Q: How does a small protein grip a surface crowded with arginines, whose long, positively charged side chains are costly to pull out of water? That is the problem at this site on a bacterial MOSC domain-containing protein, and the starting design is a 76-residue minibinder.

Target: MTGTIEALWIKRAHRGVMDPVDSCALVAGKGIDGDANFGRSRRQVTVIEKEVFDRIRTRLPDAEPYMRRANVMVSGIRLKETRDHVLTLGGVRIRLHGETRPCERMDAQVPGLTQALDPDWSGGVYGVVLDDGEANVGDTARLEAPEAG

Starting binder: NPSYQGEVPPGMTPQEYYGERLHALLRELKRLKADPRSTKAQRDEVLREIDYAMERLEHAEGNVAPIDAEVFRIEQ

Predicted structure:
């Protein structure tokens, strides 16, 4: 499954602003350089789908992707049930470990947003960085199922 | 109580609630990993609950790093 990196953000501090960027450095086993989750064991990078937000906005027009506070938005990639899949962002592999479920704080921004993001892994996914490299807005995103066995 | 601040019972902090839940979920994950009859679907459901509870603990400013590391070790 092949798609595109539509946006990148760096979470500069735990409760800080999501900093929109055109590129980010990925460090194997650590995550995104400058991100608050750098050095986590399982949750180094978070990823959301553009199409999820396109659909949600038909009912919740004030919903914006940055409100999810994810690192990467992709298009053309479906993230539902992608545990153990490998997402390649440009040339950098990310092993996906699980969904990032929304919390009730999302409703404070847009009423109904928490419920809208809850089904089908719509809140996005998280994973760990396998390669050193750079991801850029406009790069190819590729999703591959885990190998059998 | 649907009007009570989510699922945390009265008399518990979110840190206490999700910390206790995570310890129980880690024990369950270890049990499933050691059981040759367990299925990927069973293990994935436990991991899904762990992911959720860790996110809630982090929002409550609890320390998730040791739990994150322990999940990683169990999955090895």
């Amino acid at each position: 499954m092949t798609g595109t990196i539509e946006a990148l953000w760096i979470k500069r501090a735990h409760r800080g602003v999501m900093d929109p960027v055109d590129s980010c450095a990925l460090v194997a086993g650590k995550g995104i350089d400058g991100d608050a989750n750098f050095g986590r064991s399982r949750r180094q990078v978070t990823v959301i789908e553009k199409e999820v937000f396109d659909r949600i906005r038909t009912r919740l027009p004030d919903a914006e992707p940055y409100m999810r506070r994810a690192n990467v938005m992709v298009s053309g990639i479906r993230l539902k049930e992608t545990r153990d899949h490998v997402l390649t962002l440009g040339g950098v592999r990310i092993r996906l470990h699980g969904e990032t479920r929304p919390c009730e704080r999302m409703d404070a921004q847009v009423p109904g947003l928490t419920q809208a993001l809850d089904p089908d892994w719509s809140g996005g996914v998280y994973g760990v960085v396998l390669d050193d490299g750079e991801a850029n807005v406009g790069d190819t995103a590729r999703l591959e199922a885990p190998e059998a066995g | 109580n649907p009007s009570y601040q989510g699922e945390v019972p009265p008399g518990m902090t979110p840190q206490e609630y999700y910390g206790e839940r995570l310890h129980a979920l880690l024990r369950e994950l270890k049990r499933l990993k050691a059981d040759p009859r367990s299925t990927k679907a069973q293990r994935d459901e436990v991991l899904r609950e762990i992911d959720y509870a860790m996110e809630r603990l982090e929002h409550a400013e609890g320390n998730v790093a040791p739990i994150d590391a322990e999940v990683f070790r169990i999955e090895q």

A: An arginine offers both a charge to pair with and a hydrocarbon stem to lie against. The starting binder meets the site mainly through its second and third helices. All structures and binding outcomes here are computed, not measured.

Q: What is the expected effect of Asp68Glu on the starting design?

A: Binding is likely improved, and this variant becomes the current lead. On helix 3, Asp68 forms a salt bridge with target Arg40 and hydrogen bonds to the backbone of Ser41 and Arg42. Glu68 keeps the bridge, bonds to the backbone of target Arg42 and Arg43, and lies along that whole stretch. Its extra reach may suit the loop in this pose, although binder Asp51 loses its bridge to target Arg42.

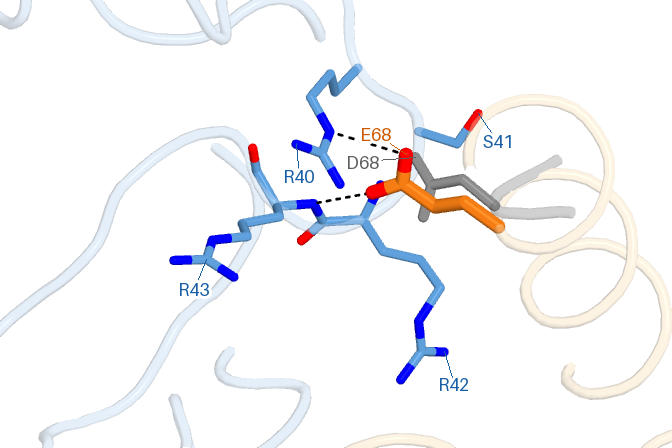
Asp68Glu beside target Arg40 to Arg43, with the old side chain gray, the new one orange and target residues blue. These views use one predicted model apiece and draw its polar contacts as dashes; some don't hold up in repeat predictions, and the text doesn't count them.

Q: Can I order Met54Glu without worrying about losing binding?

A: Yes, binding is predicted to improve, and the edit joins the current lead. Met54, on helix 2, has no lasting contact with the target, whereas Glu54 pairs with target Arg43, as binder Asp51 now does too. The gain plausibly comes from placing an acid within reach of the arginine-rich loop.

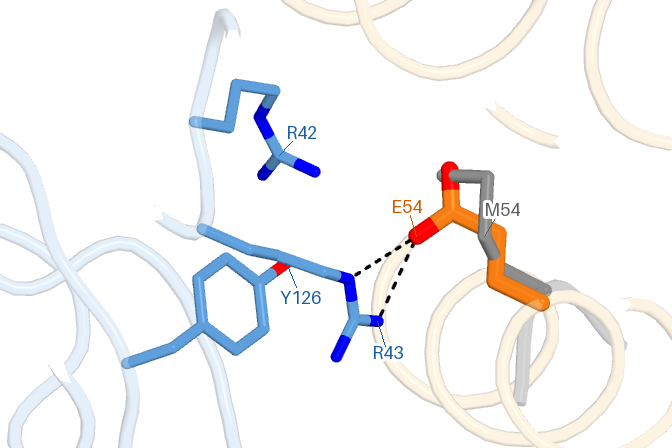
Met54Glu with target Arg42, Arg43 and Tyr126.

Q: How should Gln5Tyr + His59Tyr + Glu68Ser rank against the current lead?

A: Far below it in predicted binding. Beforehand, the binder's loop residue Gln5 has no steady partner, His59 meets target Arg15, Cys103 and Arg105, and Glu68 holds the target's Arg40 loop. The variant cannot be placed reliably on the target. Losing the acid at 68 is a reasonable suspect, but the edits arrive together.

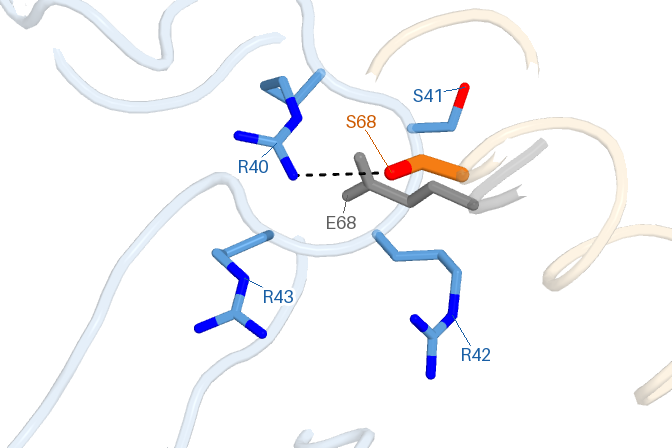
Glu68Ser with target Arg40, Ser41, Arg42 and Arg43.

Q: Is His59Tyr alone worth synthesizing for tighter binding?

A: No, it is predicted to bind worse. At this helix 2 position, both rings rest against target Cys103 and Arg105, and the backbone hydrogen bond to target Arg15 persists. Binder Glu68 stops leaning on target Arg43, but the contacts offer no clear explanation.

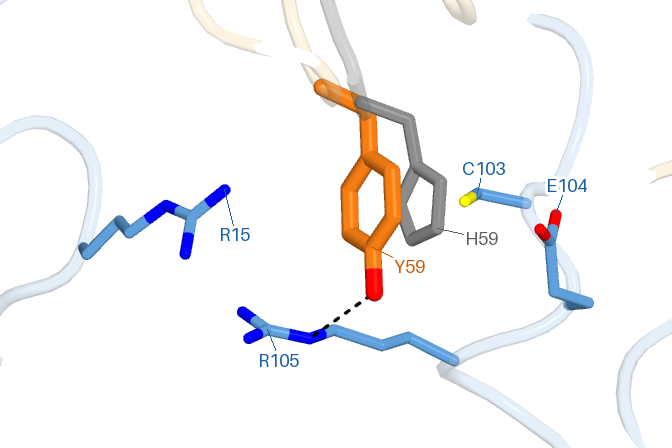
His59Tyr with target Arg15, Cys103, Glu104 and Arg105.

Q: In which direction does Phe72Arg shift affinity?

A: Sharply downward, by prediction. Phe72, on helix 3, lies against target Arg42, while Arg72 only grazes Ser41, and binder Glu55, His59 and Glu68 each lose some packing. Replacing an aromatic face with a positive charge next to an arginine probably trades attraction for repulsion.

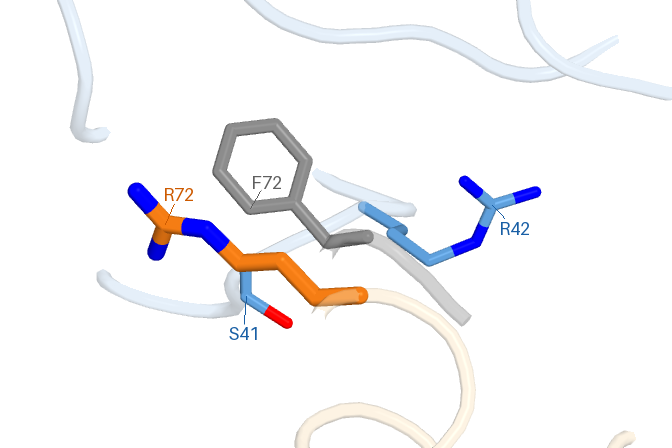
Phe72Arg with target Ser41 and Arg42.

Q: How does Val64Leu affect the thermodynamic favorability of binding?

A: It is computed to go down. Either side chain, on helix 3, only brushes target Arg40. Nearby, binder Glu68 gains a bridge to target Arg43 but loses its packing against Arg40 and Ser41 and its bond to the Arg42 backbone. In this setting, the larger residue may unsettle its neighbor.

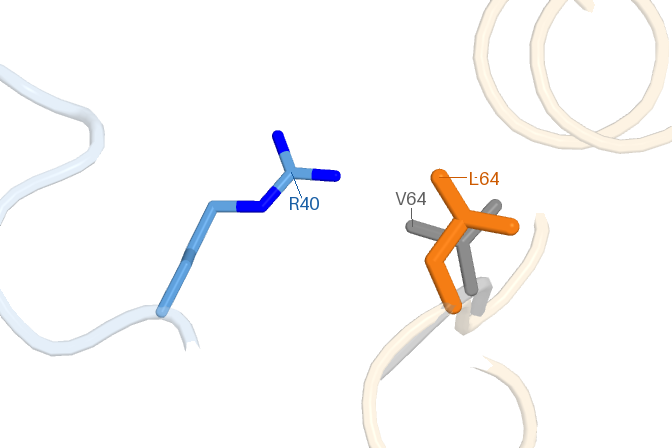
Val64Leu with target Arg40.

Q: What should I expect from Glu58Asp relative to the current lead?

A: Binding is predicted to be impaired. Both acids reach from helix 2 to pair with target Arg40. Binder Glu55 loses its packing against target Arg101, while Asp51 regains a bridge to target Arg42. The shorter side chain may make the pairing less comfortable, though the contacts do not settle this.

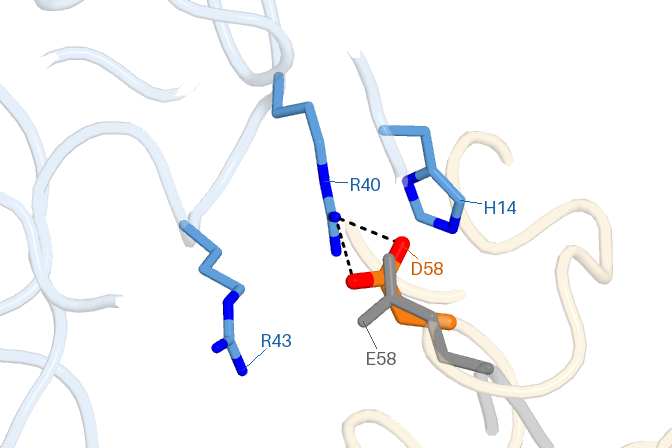
Glu58Asp with target His14, Arg40 and Arg43.

Q: Could I order Asp51Arg + Glu61Asp + Phe72Leu and count on keeping binding?

A: No, expected binding drops steeply, and no dependable complex emerges. In the current lead, Asp51 on helix 2 bridges target Arg43 and Arg83 and hydrogen bonds to Tyr126 and the Glu99 backbone. The binder's loop residue Glu61 pairs with target Arg15, and Phe72 covers target Arg42. Reversing the charge at 51 looks most disruptive, but its share is not isolated.

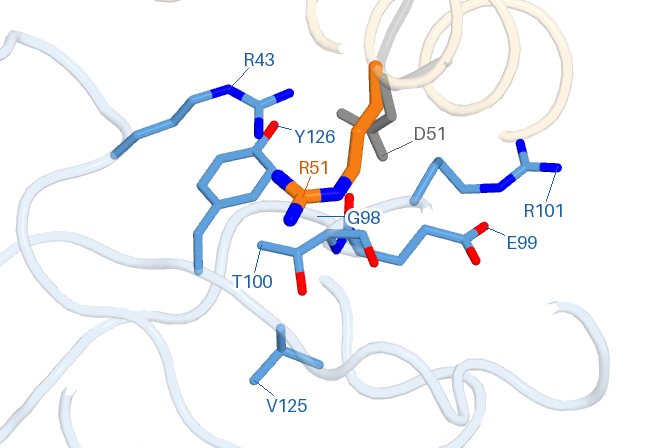
Asp51Arg laid onto the earlier design's pose, with target Arg43, Gly98 to Arg101, Val125 and Tyr126.

Q: Where does Arg48Phe rank against the current lead?

A: Far below it in modelled binding. Arg48, on helix 2, pairs with target Glu99 while sitting near the like charge of Arg101. Phe48 rests against that arginine but gives up the salt bridge, and binder Asp51 loses its bridge to target Arg43. Relieving the repulsion apparently does not repay those losses.

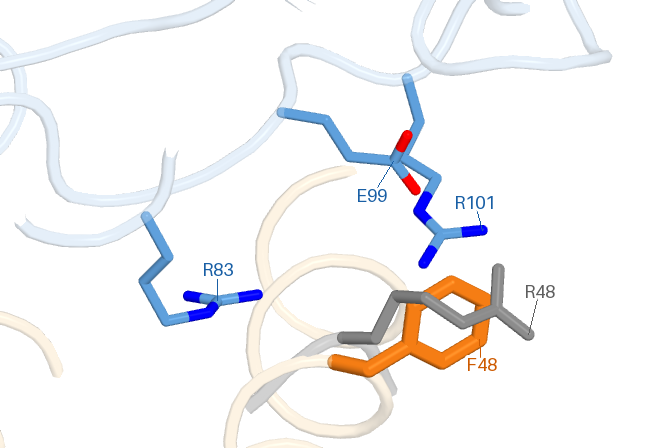
Arg48Phe with target Arg83, Glu99 and Arg101.

Q: If I want tighter binding, is Gln5Tyr + Asp44Glu + Phe72Arg worth making?

A: No, it is expected to bind far worse. In the current lead, Gln5 has no stable contact, Asp44 on helix 2 pairs with target Arg83, and Phe72 lies on target Arg42. The variant's placement is too uncertain to read new contacts. Phe72Arg is already very damaging alone and could account for this, leaving the other edits unjudged.

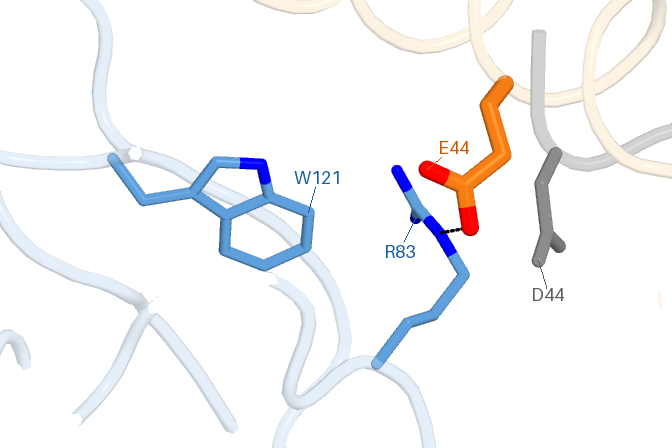
Asp44Glu with target Arg83 and Trp121.

Q: Which way does affinity move with Gln5His + Leu47Gln + Val71Arg?

A: Predicted affinity falls a long way, with no trustworthy bound arrangement. Gln5 has no steady contact to lose, but Leu47 on helix 2 lies against target Arg83, and Val71 on helix 3 against target Arg42. Making both polar, with a positive charge beside that arginine, may spoil the packing, though no single edit can be blamed.

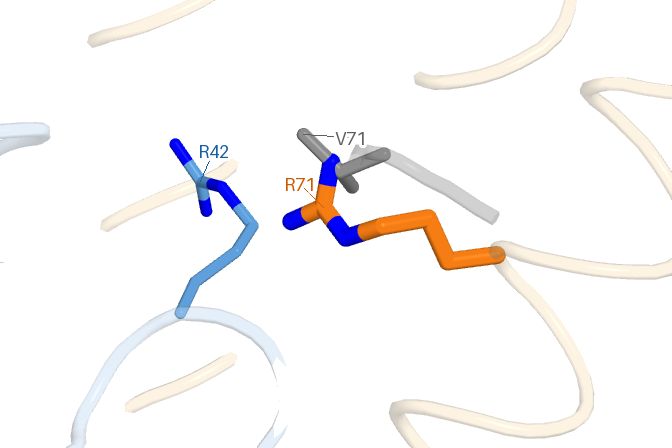
Val71Arg laid onto the earlier design's pose, with target Arg42.

Q: What does Glu58Asn do to the favorability of binding?

A: It goes down greatly in the prediction. Glu58 pairs with target Arg40, whereas neutral Asn58 finds no lasting partner. Binder Asp51 also loses its bridge to target Arg43. Since the similarly sized aspartate costs less, the negative charge seems to matter here beyond length alone.

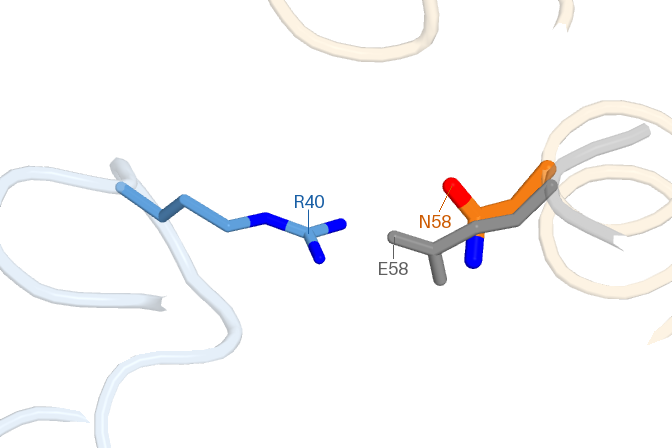
Glu58Asn with target Arg40.

Q: What is the expected outcome of Tyr4Thr + Leu47Arg + Ala69Val?

A: Binding is predicted to be severely impaired, so the current lead still carries just Asp68Glu + Met54Glu. There, Tyr4 sits in a loop without steady target contact, Leu47 meets target Arg83, and Ala69 on helix 3 skims target Ser41. The variant has no convincing docked position. Repulsion between binder Arg47 and target Arg83 is plausible, but the other edits may contribute.

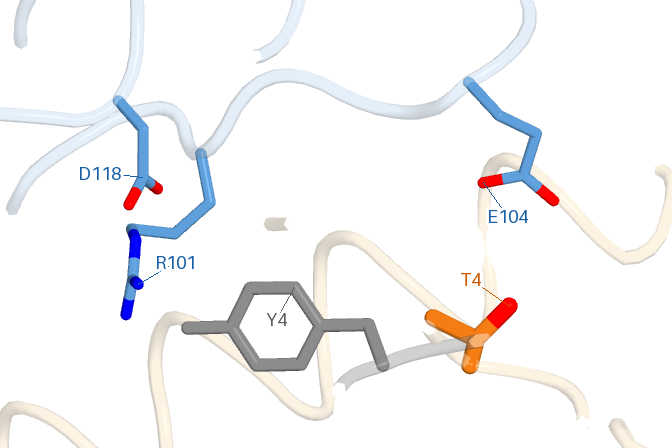
Tyr4Thr laid onto the earlier design's pose, with target Arg101, Glu104 and Asp118.

Q: Can I order Glu61Pro without fear of losing binding?

A: Yes, modelled binding improves, and this becomes the current lead. Pro61 still rests against target Arg15 but lacks the glutamate's salt bridge, and the binder shifts on the target. Binder Leu26 now meets target Arg42, Asp51 meets target Arg101, and Glu55 pairs with target Arg68. The bridges from binder Asp44, Arg48 and Asp51 to target Arg83, Glu99 and Arg43, respectively, disappear. Proline restricts the backbone, so it may set the loop between helices 2 and 3 in a shape that fits better overall.

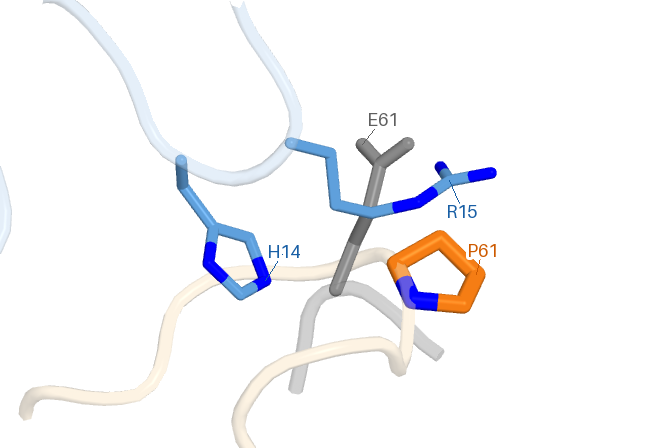
Glu61Pro with target His14 and Arg15, the old binder laid onto the new pose.

Q: How does Leu47Lys + Arg56Gln + Glu58Asp rank against that lead?

A: Below it in predicted binding. Lys47 keeps the leucine's contact with target Arg83. On helix 2, Gln56 loses the arginine's bridge to target Glu104 and only skims Cys103 and Arg105. Asp58 retains the glutamate's partners in the shifted pose, target Lys11, Asn37 and Arg43, and adds a backbone hydrogen bond to His14. The lost bridge may matter, but Glu58Asp is also unfavorable alone in the earlier pose.

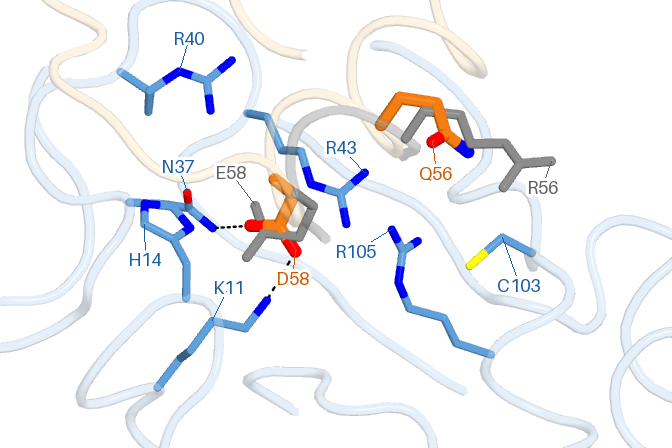
Glu58Asp and Arg56Gln with target residues including Lys11, His14, Asn37, Arg43, Cys103 and Arg105.

Q: Is Leu47Ala worth synthesizing to tighten binding?

A: Probably not, as predicted binding is about unchanged, and the current lead stays. Ala47 still touches target Arg83, and binder Glu58 picks up a bridge to target Arg40. The leucine's bulk seems dispensable in this pose.

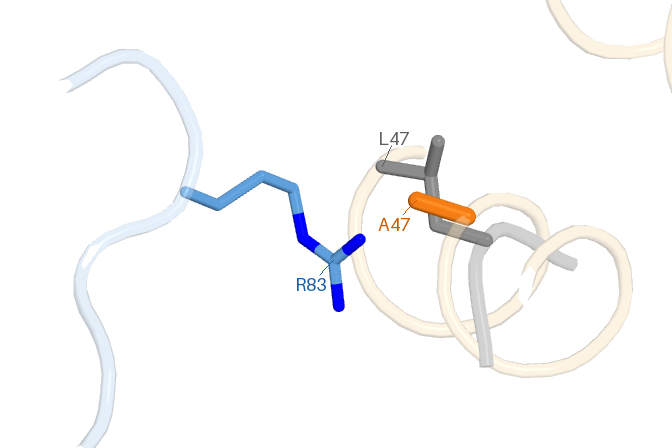
Leu47Ala with target Arg83.

Q: In which direction does His59Tyr + Val64Leu + Glu68Asp shift affinity?

A: Upward, by prediction, making this the current lead. Tyr59 keeps the packing against target Cys103 and Arg105 but loses the backbone bond to Arg15. Leu64, like the valine, lies on target Arg40. Asp68 preserves the hydrogen bonds to target Ser41, adds packing there and gains a bridge to Arg40. Binder Arg48 also recovers its bridge to target Glu99.

Each of these residues fares worse than its alternative when compared singly before Glu61Pro. The shifted pose may change what fits, or the shorter acid may accommodate the larger leucine, but their contributions cannot be separated.

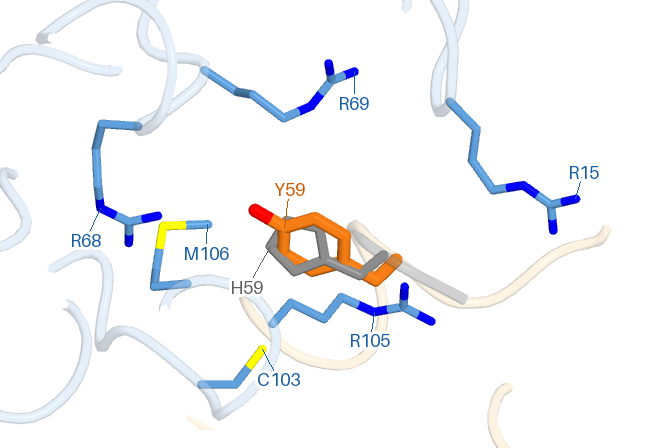
His59Tyr with target Arg15, Arg68, Arg69, Cys103, Arg105 and Met106.

Q: Which design is best overall?

A: This last variant, with a confidently modelled interface and predicted binding far better than the start. It carries Met54Glu + His59Tyr + Glu61Pro + Val64Leu, with position 68 back to aspartate.

Final binder: NPSYQGEVPPGMTPQEYYGERLHALLRELKRLKADPRSTKAQRDEVLREIDYAEERLEYAPGNLAPIDAEVFRIEQ

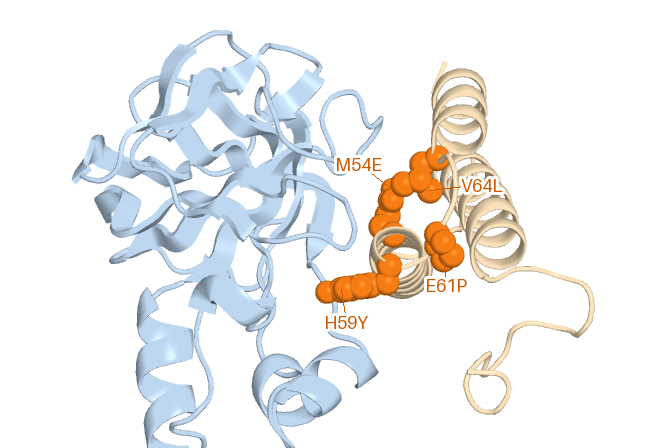
The whole final complex, with the target pale blue, the binder pale orange and side chains that differ from the start as orange spheres.

Q: What does this target want from a binder?

A: The predictions favor acids along helix 2 facing the target's positive charges: Asp51 for target Arg83 and Tyr126, Glu54 for target Arg40 and Arg42, Glu55 for target Arg43 and Arg68, and Glu58 for target Lys11 and Arg43. Helix 3 adds Glu75 for target Arg42 and an acid at 68 that grips the target's Arg40 loop, its preferred length depending on context. Positive charge suits binder positions 48 and 56, opposite target Glu99 and Glu104.

Around those pairs, they favor proline at 61, a ring at 59 against target Cys103 and Arg105, and nonpolar residues at 64, 71 and 72, while alanine suffices at 47. They disfavor shortening or neutralizing binder Glu58, replacing Arg48 with phenylalanine, and putting arginine at 72. Arginine at 47, 51 or 71 and serine at 68 also look best avoided, though that evidence comes only from combined edits.